# Swapping side chains on a minibinder for an amidohydrolase

The target was an N-acyl-L-amino acid amidohydrolase from Bacillales, possibly just one domain of it. Its site combined helices, strands and loops, with hydrophobic side chains lying among charged ones.

Target sequence: MTDRFQLAYEKEQDMIETRRYLHQYPELSFQEKHTHDYIVERLQKLNFQIDAHVGQNGILARISGEEPGPTIALRADFDALPIEDLKDVPYRSKVPGVMHACGHDGHTSILLTVAELLHAHQSELKGTVVLIFQYGEELTPGGAQEMIADNALMGVDKIYGNHLWTGYPTGTIHTRPRAYDGTAR

Starting 65-residue minibinder: SSKKVTVEIEDEDGPETIEIEIPEDVVQAQVIQLSDNLFIFAAIDEDGNISVRLMTRDELERLES

Co-folded model of the target and the binder:
Amino acid sequence: MTDRFQLAYEKEQDMIETRRYLHQYPELSFQEKHTHDYIVERLQKLNFQIDAHVGQNGILARISGEEPGPTIALRADFDALPIEDLKDVPYRSKVPGVMHACGHDGHTSILLTVAELLHAHQSELKGTVVLIFQYGEELTPGGAQEMIADNALMGVDKIYGNHLWTGYPTGTIHTRPRAYDGTAR
Amino acid sequence: SSKKVTVEIEDEDGPETIEIEIPEDVVQAQVIQLSDNLFIFAAIDEDGNISVRLMTRDELERLES
């Protein structure tokens, strides 16, 4: 009984620690070298097929079950903004003038947690899940166009953004699966 | 205390709507269907606590009101 509660608590704490680490070391669009390498290193500990050079700085990670099924993509962005972090917290950005003000640190942490859950439950998976870690979201033209030109969406049946903190445009609670329509905040 | 929310899921006969109970203090939630039997449930409460879980169909349906 306590093992189940302890395991759930540990994953939530790991997710918080990951977000705080990313928040301390933000990197601007097209300059996300250490964030990129951190994500790849985290994924390399799991049973994913990784392509770490999609477009300029994008990451695709694929995991499949033994049974056939759909190919579902889940996306998180990992670039930061040129904004000074004025929060009075220990995990405030250590990079002057740069901050994850759009919550991409949180989206990335959630997607890394999802990666760990998929690894642990791979035997229950039917089909394929593709994790998309996208660079250069905050600029136009951005990293998405380069990743798409490099076939990031090939074979993908549906794509979902990690939009818990961005919400839907209407601001309503949404509890059903749907295809991602490109709206992000 | 809990509240009821509607979730649309797909099975072999097409879309199906179920009603599940979630804690009253959840301010945002998402259910992502990965396959006919596997779902991601993610939620944030009013204190900012985040929960992310993988669920089977049976587990998701045990939340059904």

All structures and binding outcomes here were predicted by computer, not measured. Each mutant was built on and compared with the baseline, the best design up to that point.

## Ile32 to leucine, Thr56 to isoleucine

With leucine in place of the binder's Ile32 and isoleucine in place of Thr56, the mutant ranked far worse. Ile32 had rested against the target's Leu74 and Tyr160, while Thr56 only grazed the target's Glu124. No reliable binding arrangement emerged afterwards. Leucine branches differently from isoleucine and may have fitted poorly, but either swap could have been responsible.

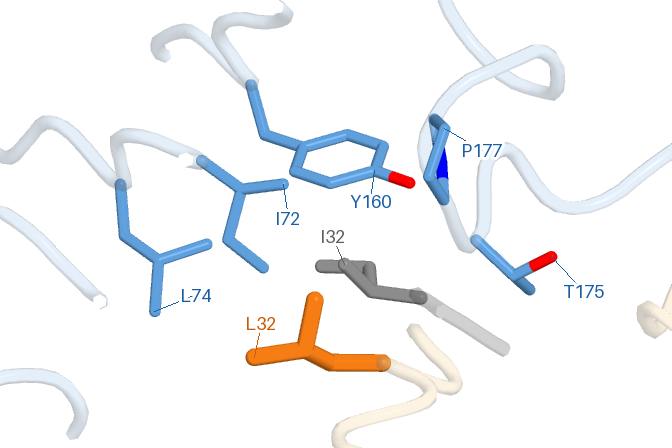
Ile32 to leucine near Leu74 and Tyr160, with the old side chain gray, the new one orange and target residues blue. Throughout, dashed lines are the polar contacts of just the one model drawn; the text counts only contacts that most of the models share.

## Leu38 to histidine

Histidine in place of the binder's Leu38 was predicted to be strongly deleterious. The leucine, on the fourth strand, had touched the target's Leu125, and the mutant could not be placed with confidence. A polar ring was probably a poor partner for that hydrophobic side chain.

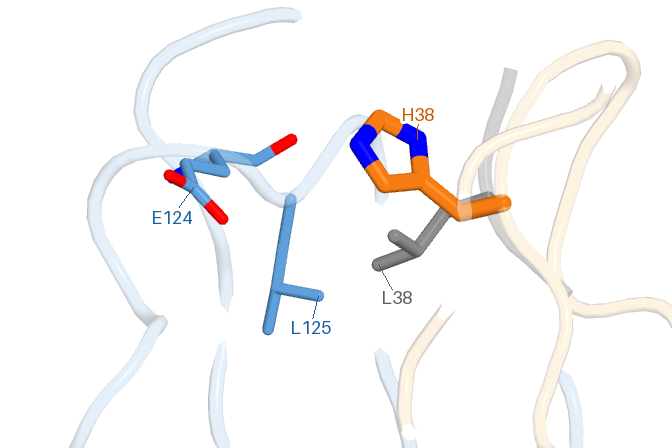
Leu38 to histidine, with the target's Glu124 and Leu125.

## Val52 to alanine

Alanine in place of the binder's Val52 weakened the modelled interaction. Valine had packed against the target's Met15 from the fifth strand, whereas alanine merely brushed it and nearby residues, including Ile110 and Leu117. The binder shifted, making new contacts but losing the salt bridge from its Asp36 to the target's Lys126. With these neighbors, a methyl group may have been too small.

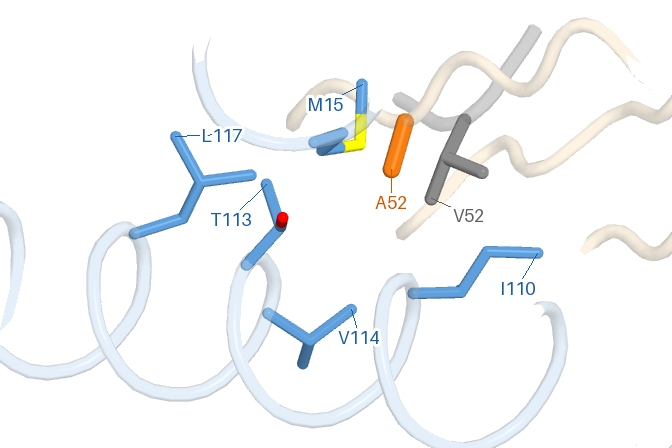
Val52 to alanine among the target's Met15, Ile110, Thr113, Val114 and Leu117.

## Ala43 to tryptophan

Tryptophan in place of the binder's Ala43 ranked better and became the baseline. Neither residue touched the target consistently from this fourth-strand position. Elsewhere, the binder's Lys3 gained a hydrogen bond and packing with the target's Thr175, and its Ala29 met the target's Ile173. Any benefit was presumably indirect, perhaps through the binder's own fold.

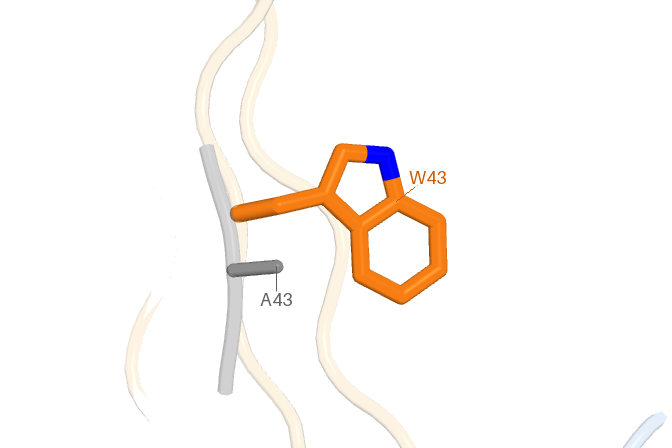
Ala43 to tryptophan, with no target residue close enough to draw.

## Asn49 to aspartate

Aspartate in place of the binder's Asn49 was predicted to be neutral and was not kept. Asparagine had hydrogen-bonded to the target's Arg185. Aspartate, despite its complementary charge, found no lasting partner, and the binder's Lys3 lost its hydrogen bond to the target's Thr175. Neither bond seemed essential.

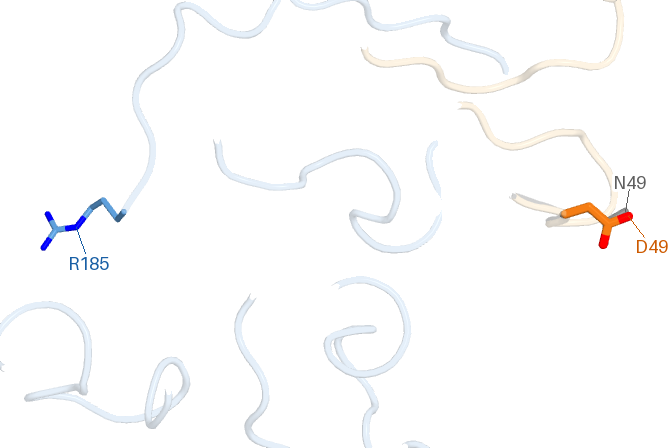
Asn49 to aspartate, with the target's Arg185.

## Val27 to isoleucine, Ser51 to alanine

Isoleucine in place of the binder's Val27, together with alanine in place of Ser51, was computed to be highly unfavorable. Val27 had made backbone hydrogen bonds to the target's Thr175 and packed against Arg176 and Tyr180, none of which isoleucine maintained. Alanine lacked the hydroxyl that had bonded Ser51 to the target's Glu12. The binder moved, and the cost could not be assigned to either swap.

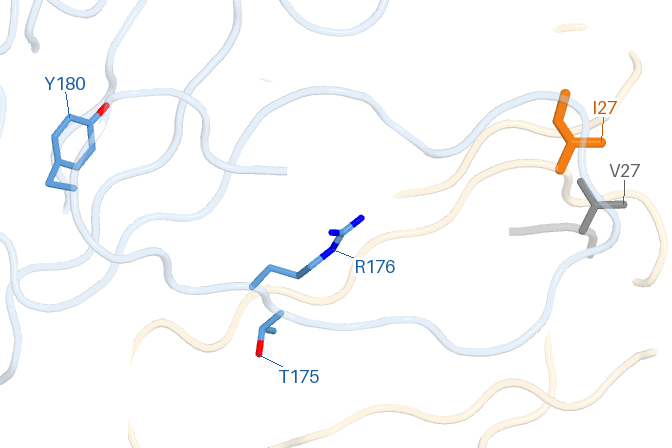
Val27 to isoleucine, with the target's Thr175, Arg176 and Tyr180.

## Glu8 to arginine, Ala29 to glycine

The binder ranked worse with arginine in place of Glu8 and glycine in place of Ala29. Glu8 had hardly reached the target's Thr170, and arginine formed nothing stable. Ala29 had both packed against the target's Ile173 and paired with its backbone, while glycine only skimmed Leu164 and Trp165. Glycine's flexibility may have loosened the strand, though the charge reversal could also have mattered.

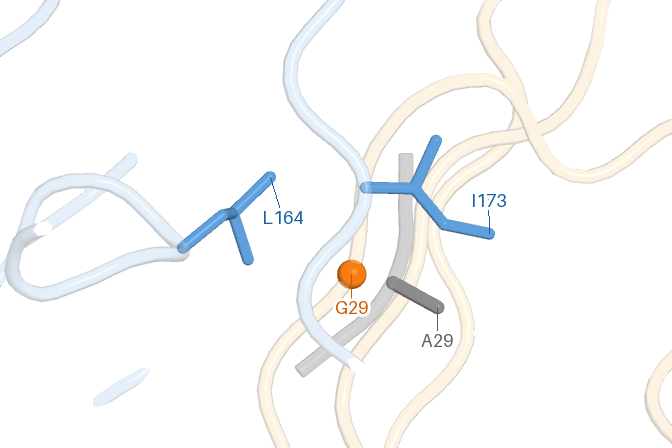
Ala29 to glycine, with the target's Leu164 and Ile173.

## Glu46 to aspartate, Leu54 to glycine

Aspartate in place of the binder's Glu46 and glycine in place of Leu54 were together predicted to destabilize the complex severely. Glu46 had reached from a loop to form a salt bridge with the target's Arg176. Leu54 had nestled against the target's Arg4, Leu117, Leu118 and His121. Shortening one side chain and removing the other plausibly cost both anchors, but the mutant's placement was too uncertain to tell.

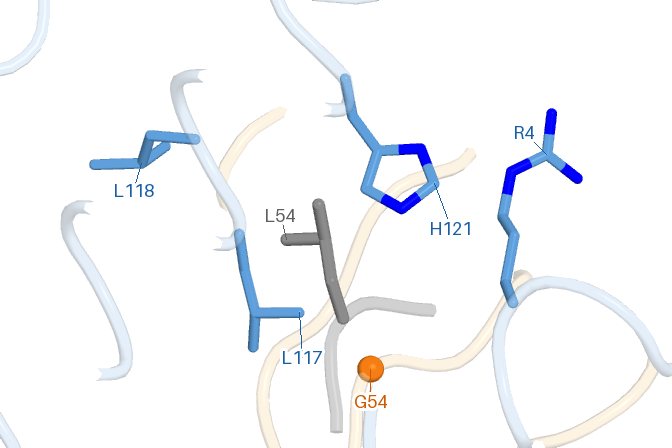
Leu54 to glycine, with the target's Arg4, Leu117, Leu118 and His121.

## Glu8 to glutamine, Leu38 to serine

With glutamine in place of the binder's Glu8 and serine in place of Leu38, the modelled interaction got much weaker. Position 8 stayed marginal, now grazing the target's Lys158. Serine traded leucine's packing on the target's Glu124 and Leu125 for hydrogen bonds to Arg4 and Glu124. The binder shifted, and its Ile32 left the target's Tyr160. Although serine was not tested alone, this echoed the histidine mutant in suggesting a need for hydrophobic character at position 38.

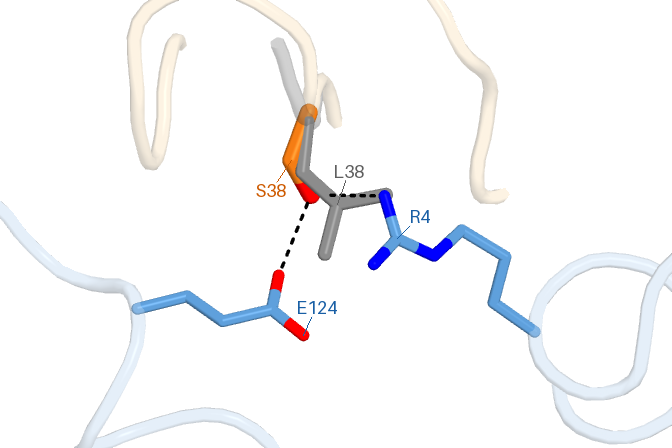
Leu38 to serine near the target's Arg4 and Glu124, with the old binder superimposed on the new pose.

## Ile32 to phenylalanine

Phenylalanine in place of the binder's Ile32 ranked far worse. Isoleucine's fit against the target's Leu74 and Tyr160 gave way to a complex with no dependable geometry. Leucine had also fared badly here, albeit alongside another swap, so this third-strand position probably required a particular shape as well as hydrophobicity.

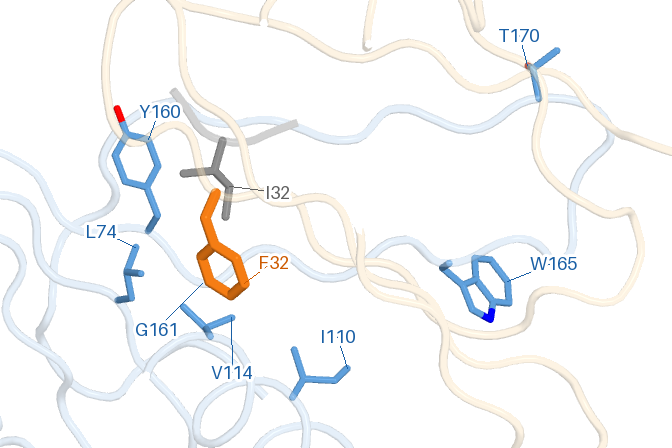
Ile32 to phenylalanine, with target residues including Leu74, Val114 and Tyr160.

## Gln30 to glutamate, Asp36 to asparagine

Glutamate in place of the binder's Gln30, paired with asparagine in place of Asp36, was predicted to be very deleterious. Position 30 still lay against the target's Leu164, but now carried a charge. Asparagine lost Asp36's salt bridge to the target's Lys126, and the binder shifted, giving up contacts with the target's Thr175. Either change of charge could have contributed.

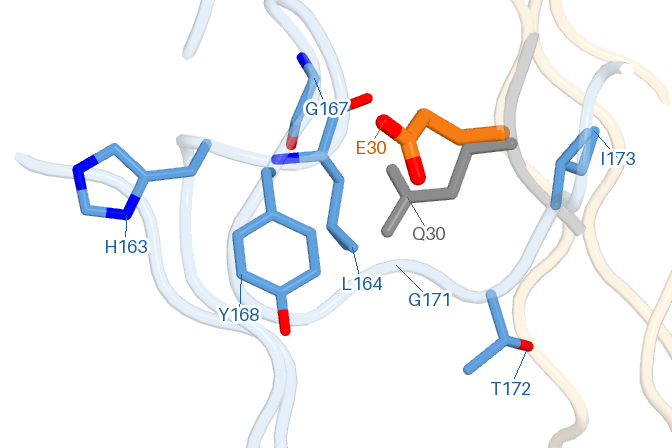
Gln30 to glutamate, with target residues including His163, Leu164 and Ile173.

## Ile50 to proline, Ser51 to phenylalanine

Proline in place of the binder's Ile50 and phenylalanine in place of Ser51 strengthened the modelled interaction, and both entered the baseline. Proline kept isoleucine's contacts with the target's Met15 and Ile110 and added Ile16 and Arg19. Phenylalanine packed against the target's Glu12, where serine had hydrogen-bonded.

The binder repositioned, losing hydrogen bonds to the target's Thr175 while its Gln28, Ala42 and Ile44 gained contacts with the target's His107, Ile110 and Gly106, respectively. Broader packing against the helices may have outweighed the losses, though neither swap could claim sole credit.

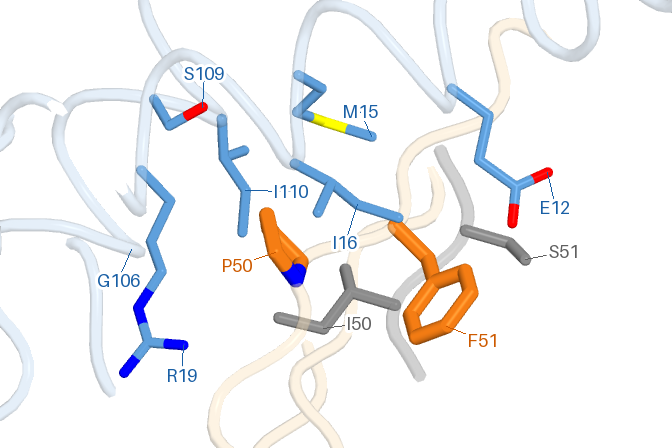
Ile50 to proline and Ser51 to phenylalanine, with target residues including Glu12, Met15, Ile16, Arg19 and Ile110.

## Leu54 to tyrosine

Tyrosine in place of the binder's Leu54 left the ranking about the same, so leucine stayed. The ring preserved packing against the target's Arg4, Leu117 and His121 and also reached Leu118. This patch apparently had room for a larger residue without rewarding it.

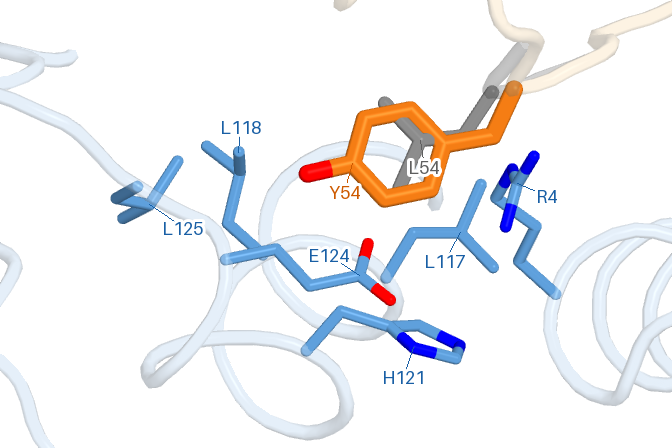
Leu54 to tyrosine, with target residues including Arg4, Leu117, Leu118 and His121.

## Asn49 to aspartate, Val52 to alanine

Aspartate in place of the binder's Asn49, combined with alanine in place of Val52, was computed to be favorable and became the baseline. Asparagine had only skirted the target's Ile16, Arg19 and Arg20, but aspartate packed against Ile16 and formed salt bridges with the arginines. Alanine retained the target's Met15 while giving up valine's contacts with Thr113 and Leu117. As the binder shifted, its Trp43 reached the target's Tyr9.

Separately, on earlier baselines, these swaps had been neutral and deleterious, respectively. Pro50 and Phe51 may have brought position 49 within reach of the arginines, and the smaller alanine may then have let the strand settle, but neither swap was tested alone in this setting.

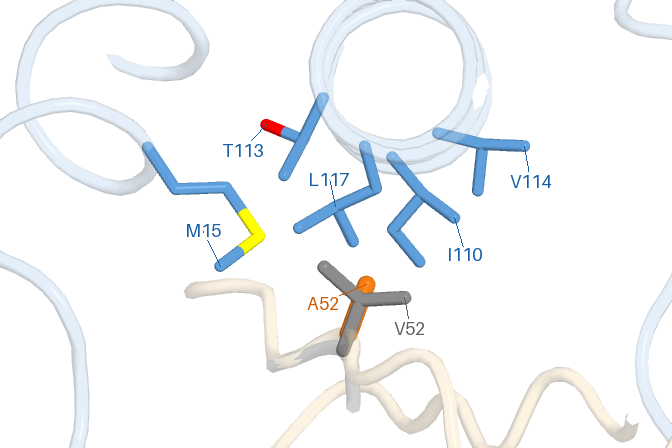
Val52 to alanine, with the target's Met15, Ile110, Thr113, Val114 and Leu117.

## Glu21 to methionine

Methionine in place of the binder's Glu21 was predicted to be neutral and was not adopted. Glutamate, on the second strand, had scarcely touched the target's Phe5, and methionine made no persistent contact. A shift also separated the binder's Trp43 from the target's Tyr9, with no evident penalty.

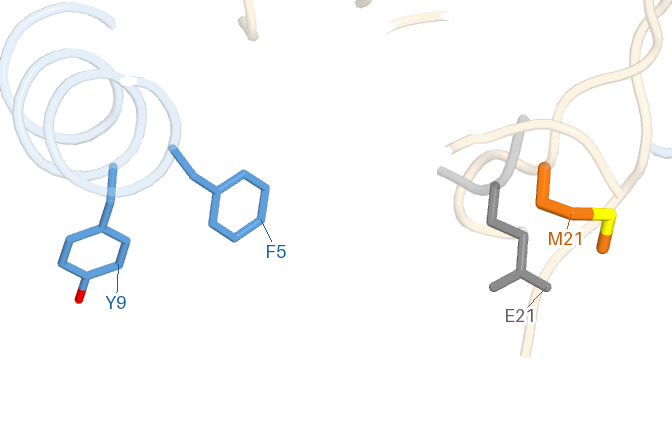
Glu21 to methionine, with the target's Phe5 and Tyr9.

## The resulting design and the target's preferences

The best design carried Trp43, Asp49, Pro50, Phe51 and Ala52. It ranked far better than the start, and its interface was predicted with confidence.

Final sequence: SSKKVTVEIEDEDGPETIEIEIPEDVVQAQVIQLSDNLFIFAWIDEDGDPFARLMTRDELERLES

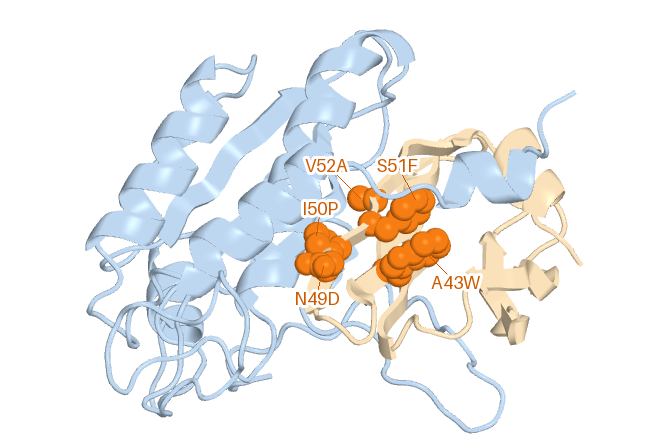
The final complex, with the target pale blue, the binder pale orange and side chains changed from the start as orange spheres.

The predictions favored a well-fitted hydrophobic face. On the binder, that meant isoleucine at 32 against the target's Leu74 and Tyr160, leucine at 38, and leucine or tyrosine at 54 against the target's Leu117 and His121. The binder's Ile40, Ala42 and Ile44 also covered the target's helix from Gly106 to Val114, while tryptophan at 43 was preferred to alanine.

Binder positions 49 to 52 did best as a set: an acid facing the target's Arg19 and Arg20, proline against its Met15, Ile16 and Ile110, an aromatic ring beside its Ala8, Tyr9 and Glu10, and a small side chain on its Met15.

The predictions argued against reshaping binder position 32, making 38 polar, or shrinking 52 without the accompanying swaps. More tentatively, since the evidence came from double mutants, they disfavored glycine at 29 or 54 and altered charges at 30 and 36.